A tryptophan on a β-strand, with a phenylalanine, a tyrosine and a leucine for company, gives this site on a Sphingomonadales transglutaminase its oily character. Polar and charged residues lie around it. Here we follow a 78-residue minibinder through a series of mutants, each made from and compared with the best design so far, the template. Every structure is computed, and every change in binding reflects how a model rates the predicted interface, with nothing measured.

The target: MPASARTLFGAPERQFASVEQFPKWLDMLARERRGPPPTAPEPVAPPPGADAVLATSGACRPGSPICARPSFPDLLAEARKLPRLEQLRLINKALNGHRYITDPENWGVPDYWAAVRQFLARNGDCEDYAIAKYMALKALGYSIDEMRIVVLQDENLGVPHAILAVASGDGYLILDNQIGEVLPDRLIVHYRPIYSINERSWWLHQPPG

The starting binder: MKKKRYTKKELAGFLEFILVMPTSKEEMVKIFTDEESEFGAFFKDVFEQAGIDLSGLTPDEAYDLIKETYEDLKEELQ

This is the structural model for those sequences.
């Protein structure tokens, strides 16, 4: 019998019903609701030719519509045509196509939780990917109750990481900028959750007994 | 009223959360020592059981004490 992943990564958890003590999360949610200019500088345009390097390494030619990164609305429209698992795979693949960039390099501060439009314009780091995926799935009609942004320790790399967990059956599917395949949490044995959060609640995780 | 006695493993997990969650040492102290808040009330008990007293400490000193205690607990669990 496979081990049940009824709790995230098999870790005991304690749920709290208020997220008021998470200022980065609240600031990001406020920016999503308002839509005004971001508090950070406008992204710079990429240098000419940067897309050509990416195109020669992939399955498309420069100037082809297939090489063009879809707009966020077009991505969602394509995803709506797909069954649930394929929606997760498409969203993960498309948003993972954005370049990884640390918060100090991008925003000039140690840690910044970008709104989706800021991520789409300026790329980002691991929590920014997770947030963008959360918002994409929410726009597709996924319940906030089935989604959690997870801050975890990557026991192989020895550093914190962030991913999106989506409830699926009695377990979770993981959308991760480090792993292109959408995997069940039980298969990612080196991730140890520290806390997780959505718009309704947060969870404090403990190591398995 | 009876309080749950936490294991060293549970205390280490709570301290790790305190070290990871805030954006600054000043924010850490503000969030986790405000006894009027859900965080502060819960974590008062955690600090007591971990032997952590933050009274009179600067944010840097508080961070260092929490981090040292966390690392000591991790070493004992190995």

At the outset, the binder's first helix runs along the site. Its F17 lies against target F22, Y195, W202 and L204, while its E16 forms a salt bridge with target R192. The third helix adds F39 and F42.

F14E+F39P underperforms the starting design by a wide margin in silico, and the model cannot place it with confidence. In the template, binder F14 rests on target L204, and binder F39 meets target Q21, F22 and W202. Glutamate brings charge next to a leucine, while proline removes an aromatic ring and tends to break helices. Either could be responsible.

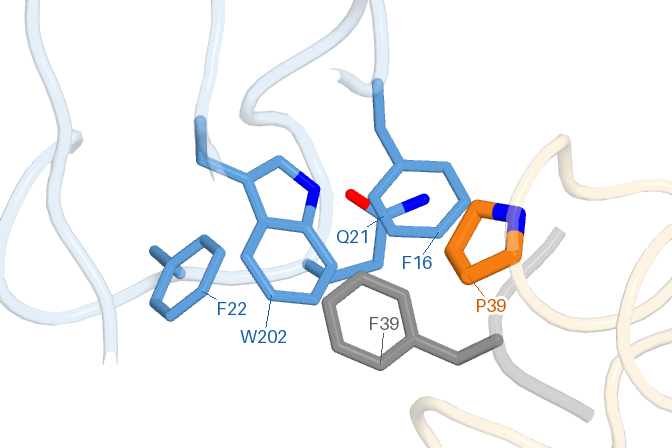
F39P beside target F16, Q21, F22 and W202, with the old side chain in gray, the new one in orange and target residues in blue. In every panel, a dashed line is a polar contact in that particular model; the description keeps to bonds found in a majority of the models.

F14N+E27Q+F39M is a better predicted binder and becomes the template. In the first helix, N14 trades the contact with target L204 for a hydrogen bond to Q206, and binder F42 now reaches L204. In the second, Q27 settles against target P23, which the glutamate only grazed, and binder I31 picks up target Q21. Flexible, nonpolar M39 keeps the phenylalanine's partners. These look like well-matched pairings, though the credit cannot be divided among them.

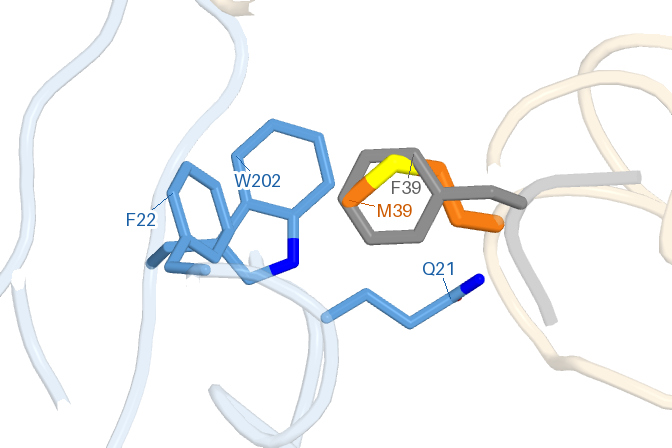
F39M with target Q21, F22 and W202.

With M21K+F42Y, predicted binding is about level, so the template stays. Binder Y42 retains target R14, F16 and L204, and its hydroxyl allows a hydrogen bond to Q206. K21, in the first helix, keeps target F22 and bonds to the backbone of Q21, but gives up Y195. Gains and losses may cancel, or both substitutions may simply be tolerated.

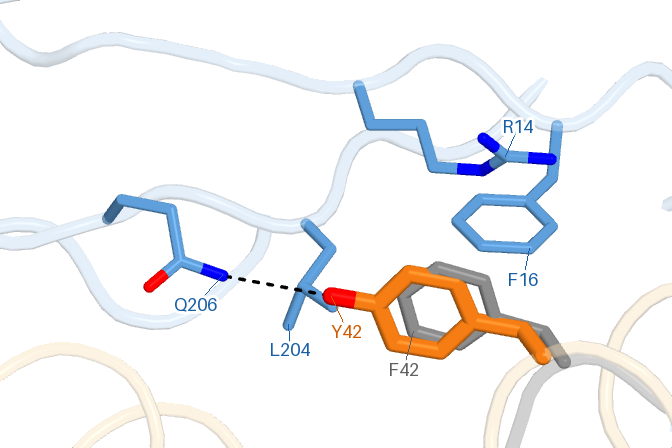
F42Y among target R14, F16, L204 and Q206.

E10D+E16A+T23H is a much poorer predicted binder. In the first helix, A16 still touches target I194 but has no charge to pair with R192, making the lost salt bridge a natural suspect. Binder D10 sits closer against target Q206, and H23, in the loop after that helix, adds target P23 to the threonine's contact with K24. More contact need not mean a better interface.

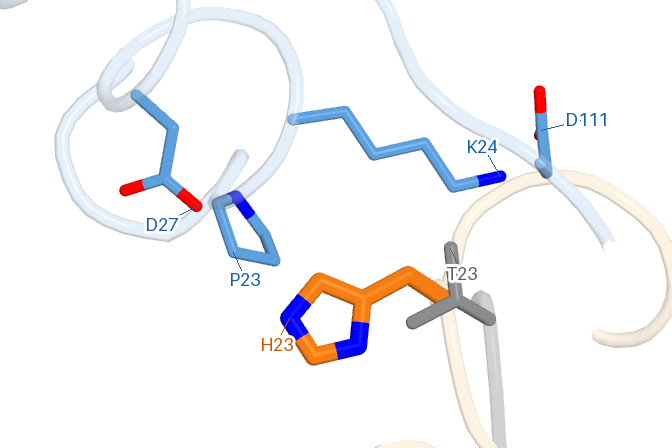
T23H near target P23, K24, D27 and D111.

N14E+V20Q+Q27F falls far below the template in silico and yields no reliable complex. It replaces the binder asparagine bonded to target Q206, puts a polar amide at position 20 near target V151, I194 and Y195, and sets a bulky ring where Q27 met target P23. Without a trustworthy structure, the cause remains open.

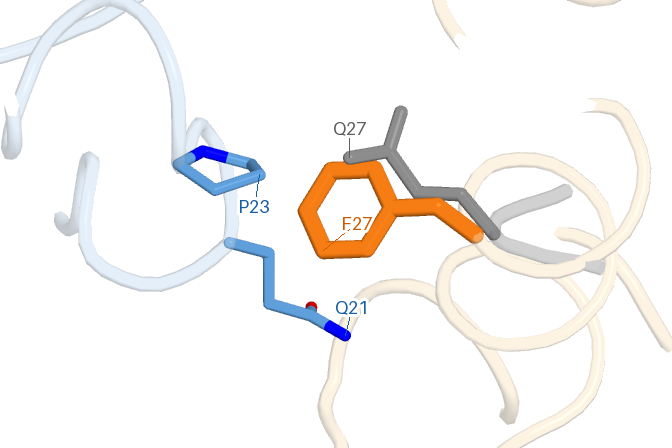
Q27F near target Q21 and P23, with the mutant overlaid on the template's pose.

E38D+F42W, a pair in the third helix, also underperforms heavily in silico. Binder D38 stays against target F16 but loses the hydrogen bond to the backbone of A17, plausibly because aspartate is one carbon shorter. W42 has the same partners as the phenylalanine, yet its bulk may shift the binder: the template's contacts with target P23 and K24 rearrange or disappear.

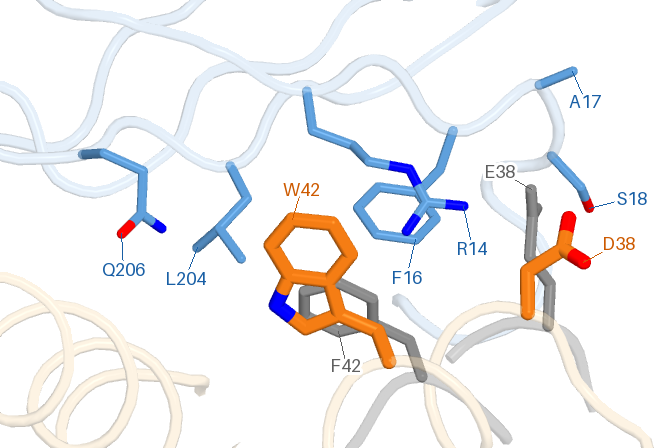
F42W and E38D with target R14, F16, A17, S18, L204 and Q206.

For N14L+T23Y, predicted binding is far poorer. Binder L14 lies against target L204 and Q206, but a leucine side chain cannot hydrogen bond as the asparagine did. Y23 leaves target K24 for the backbone of Q21, and binder Q27 loses target P23. The missing bond, the large ring in the loop, or both could be costly.

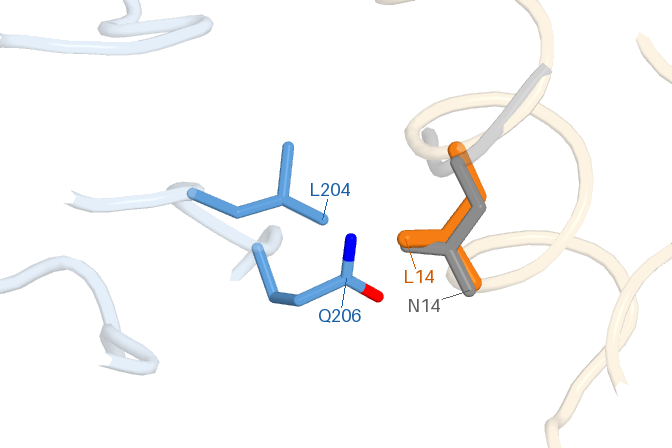
N14L next to target L204 and Q206.

E10N+Q27S+S37T is a poorer predicted binder. Position 10 only brushes the target before and after. The short S27 no longer holds on to target P23, and T37, in the loop before the third helix, loses the serine's hydrogen bond to target Q21. The loss of these peripheral contacts may explain the decline.

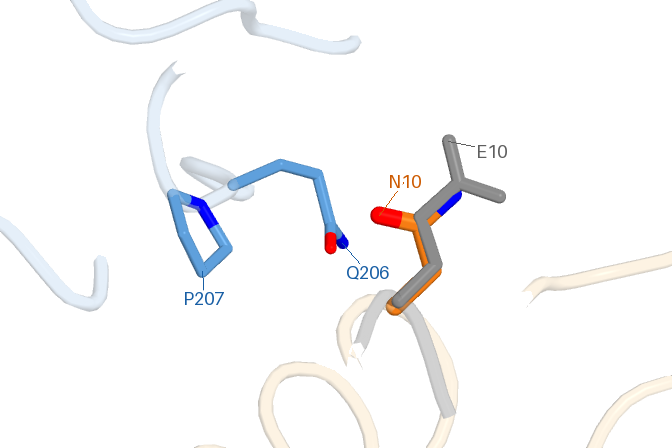
E10N beside target Q206 and P207.

K9I+N14V underperforms the template in silico. Binder I9 still leans on target P207 but drops the lysine's hydrogen bond to the backbone of P208, and V14 merely skims target L204 and Q206. Both new side chains are nonpolar and β-branched, probably a poor match for a target loop that offers hydrogen bonds.

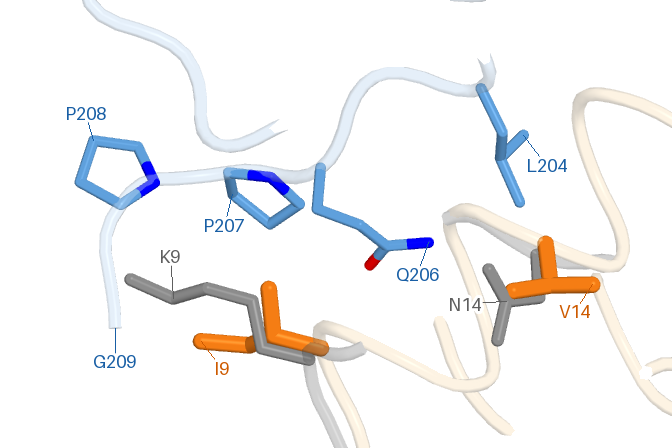
K9I and N14V along target L204, Q206, P207, P208 and G209.

E16A+F43Y proves a far poorer predicted binder. Position 43, in the third helix, hardly reaches target L204 with either ring, whereas A16 again forfeits the salt bridge to target R192. A second steep drop with different companions strengthens the case for the glutamate, although the tyrosine could also disturb the binder's own core.

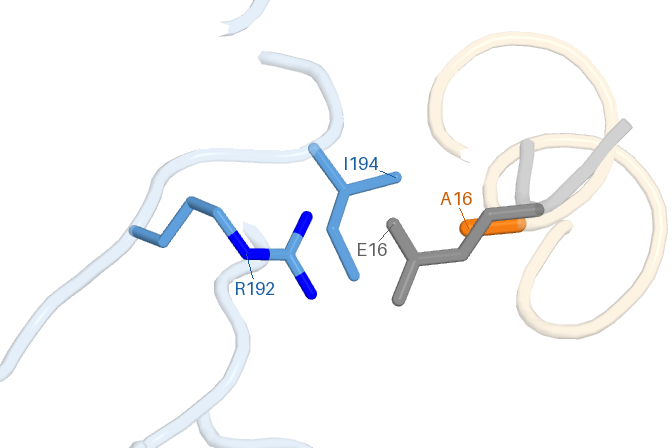
E16A facing target R192 and I194.

M39Q+F42Q greatly underperforms in silico. Both binder glutamines find hydrogen bonds, Q39 with target Q21 and Q42 with target R14. However, position 39 abandons target F22 and W202 for F16, while position 42 lets go of F16 and L204. The new bonds apparently cannot repay the loss of nonpolar contact.

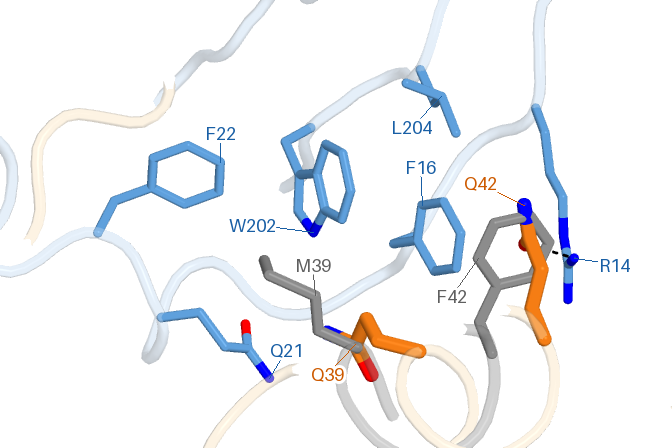
F42Q and M39Q amid target R14, F16, Q21, F22, W202 and L204.

F17E+I31K+M39F is a much poorer predicted binder, with no dependable placement on the target. In the template, binder F17 nestles among target F22, I194, Y195, W202 and L204, where burying a carboxylate should be expensive. K31 also brings charge to the contact with target Q21. M39F restores a residue the starting design accommodated, so it is a less likely cause.

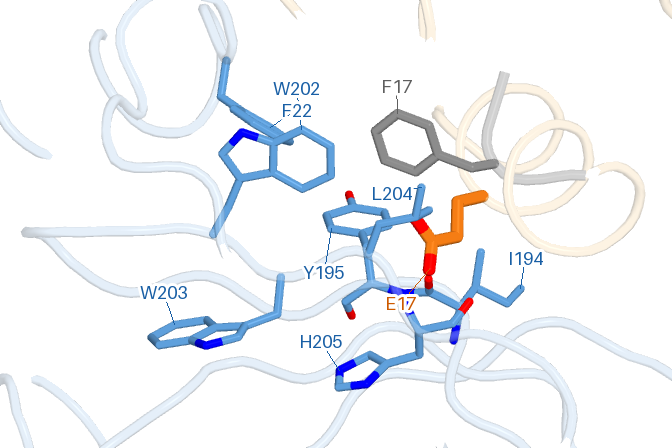
F17E near target F22, I194, Y195, W202 and L204, with the mutant superimposed on the template's pose.

K9E+F17Q+F42W lands far behind the template in silico, and its position is likewise uncertain. Even a neutral amide may be too polar for the hydrophobic surroundings of binder position 17. But this mutant also reverses the charge beside target P207 and P208 and enlarges the ring facing target R14, F16 and L204, so F17Q cannot be blamed alone.

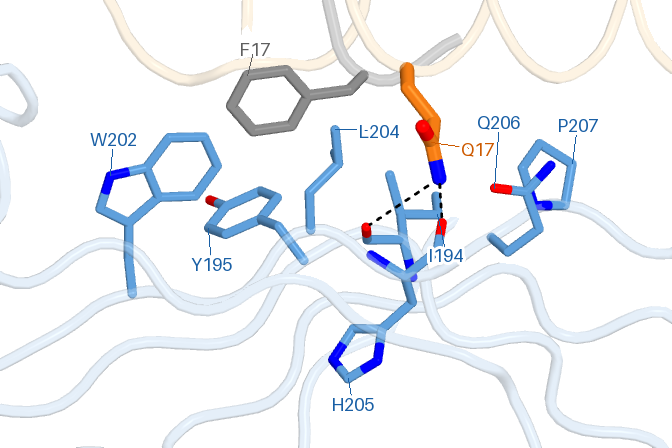
F17Q with target I194, Y195, W202, L204 and nearby residues.

T23D+A50L outperforms the template in silico and takes its place. Binder D23 keeps the contact with target K24, where a negative charge should be welcome, though no salt bridge is modelled. Binder E38 gains a hydrogen bond to the backbone of target S18. Position 50, in the third helix, has no lasting contact with the target as either residue, so any benefit from leucine would be indirect, perhaps through a steadier fold.

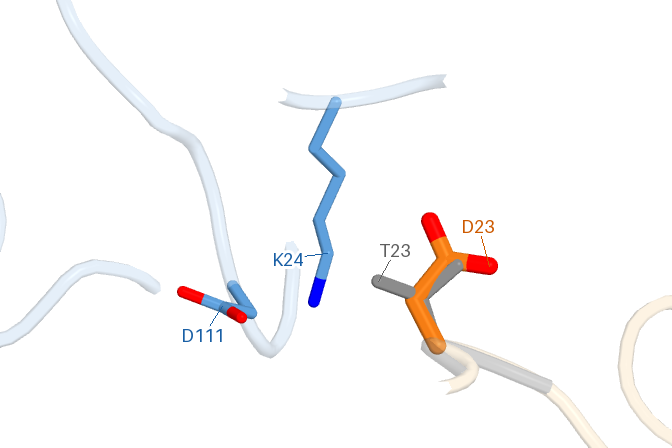
T23D with target K24 and D111.

D23W+I31Q is a far poorer predicted binder than this new template. As the tyrosine did, binder W23 leaves target K24 for the backbone of Q21. Binder Q27 loses target P23, and E38 loses its bond to target S18. Since Q31 preserves the contact with target Q21, the large loop residue seems the likelier cause.

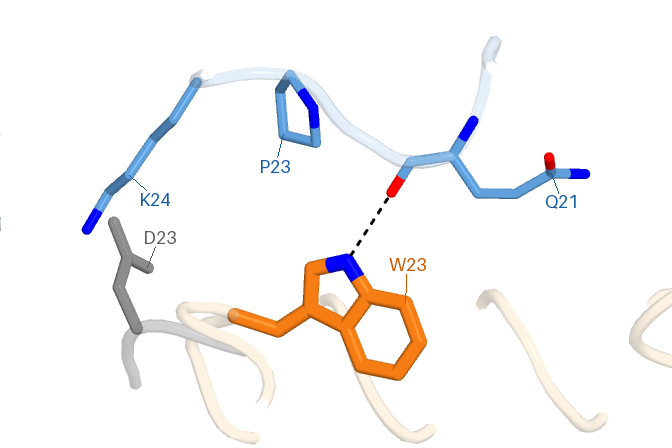
D23W beside target Q21, P23 and K24.

K9R+E16V+D34M underperforms severely in silico, leaving no credible bound structure. Binder R9 conserves the charge near target P207, and the loop residue D34 had only a glancing contact with target Q21. Valine at position 16 cannot form a salt bridge with target R192, which fits the alanine results without isolating the cause.

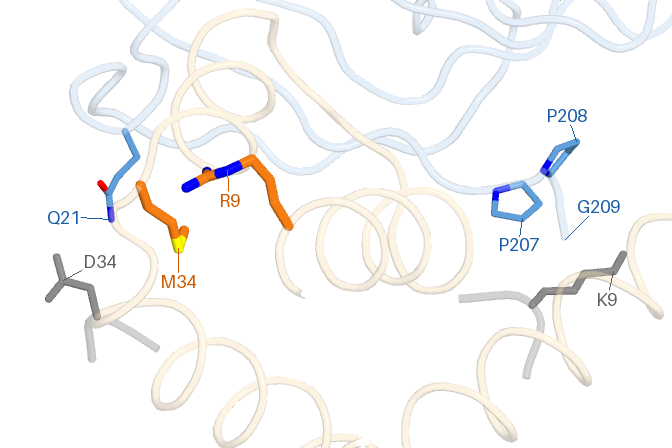
K9R and D34M near target Q21, P207, P208 and G209, with the mutant overlaid on the template's pose.

The best design overall carries F14N+E27Q+F39M and T23D+A50L. It is a far better predicted binder than the starting design, and the model is confident in its interface.

Its sequence: MKKKRYTKKELAGNLEFILVMPDSKEQMVKIFTDEESEMGAFFKDVFEQLGIDLSGLTPDEAYDLIKETYEDLKEELQ

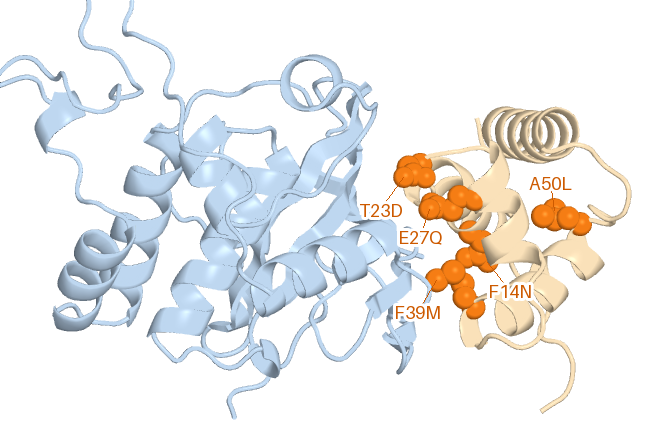
The final complex, with the target in pale blue, the binder in pale orange and the side chains that differ from the start as orange spheres.

So what does this target want? Every mutant combines substitutions, so these lessons are inferences, but the predictions favor a nonpolar center. That means phenylalanine at binder position 17 against target F22, Y195, W202 and L204, methionine or phenylalanine at 39 against F22 and W202, and phenylalanine or tyrosine at 42 against R14, F16 and L204.

Around that center, they favor polar residues of the right reach: binder E16 for target R192, N14 for Q206, E38 for the backbone of A17 and S18, and S37 for Q21. Binder K9 by target P207 and Q27 by target P23 are worth keeping, and position 23 suits a small residue such as aspartate next to target K24.

The predictions argue against removing the charge at binder position 16, putting glutamate or glutamine at 17, glutamine or proline at 39, glutamine or tryptophan at 42, or a ring at 23. Above all, they discourage giving up the central nonpolar contacts for extra hydrogen bonds.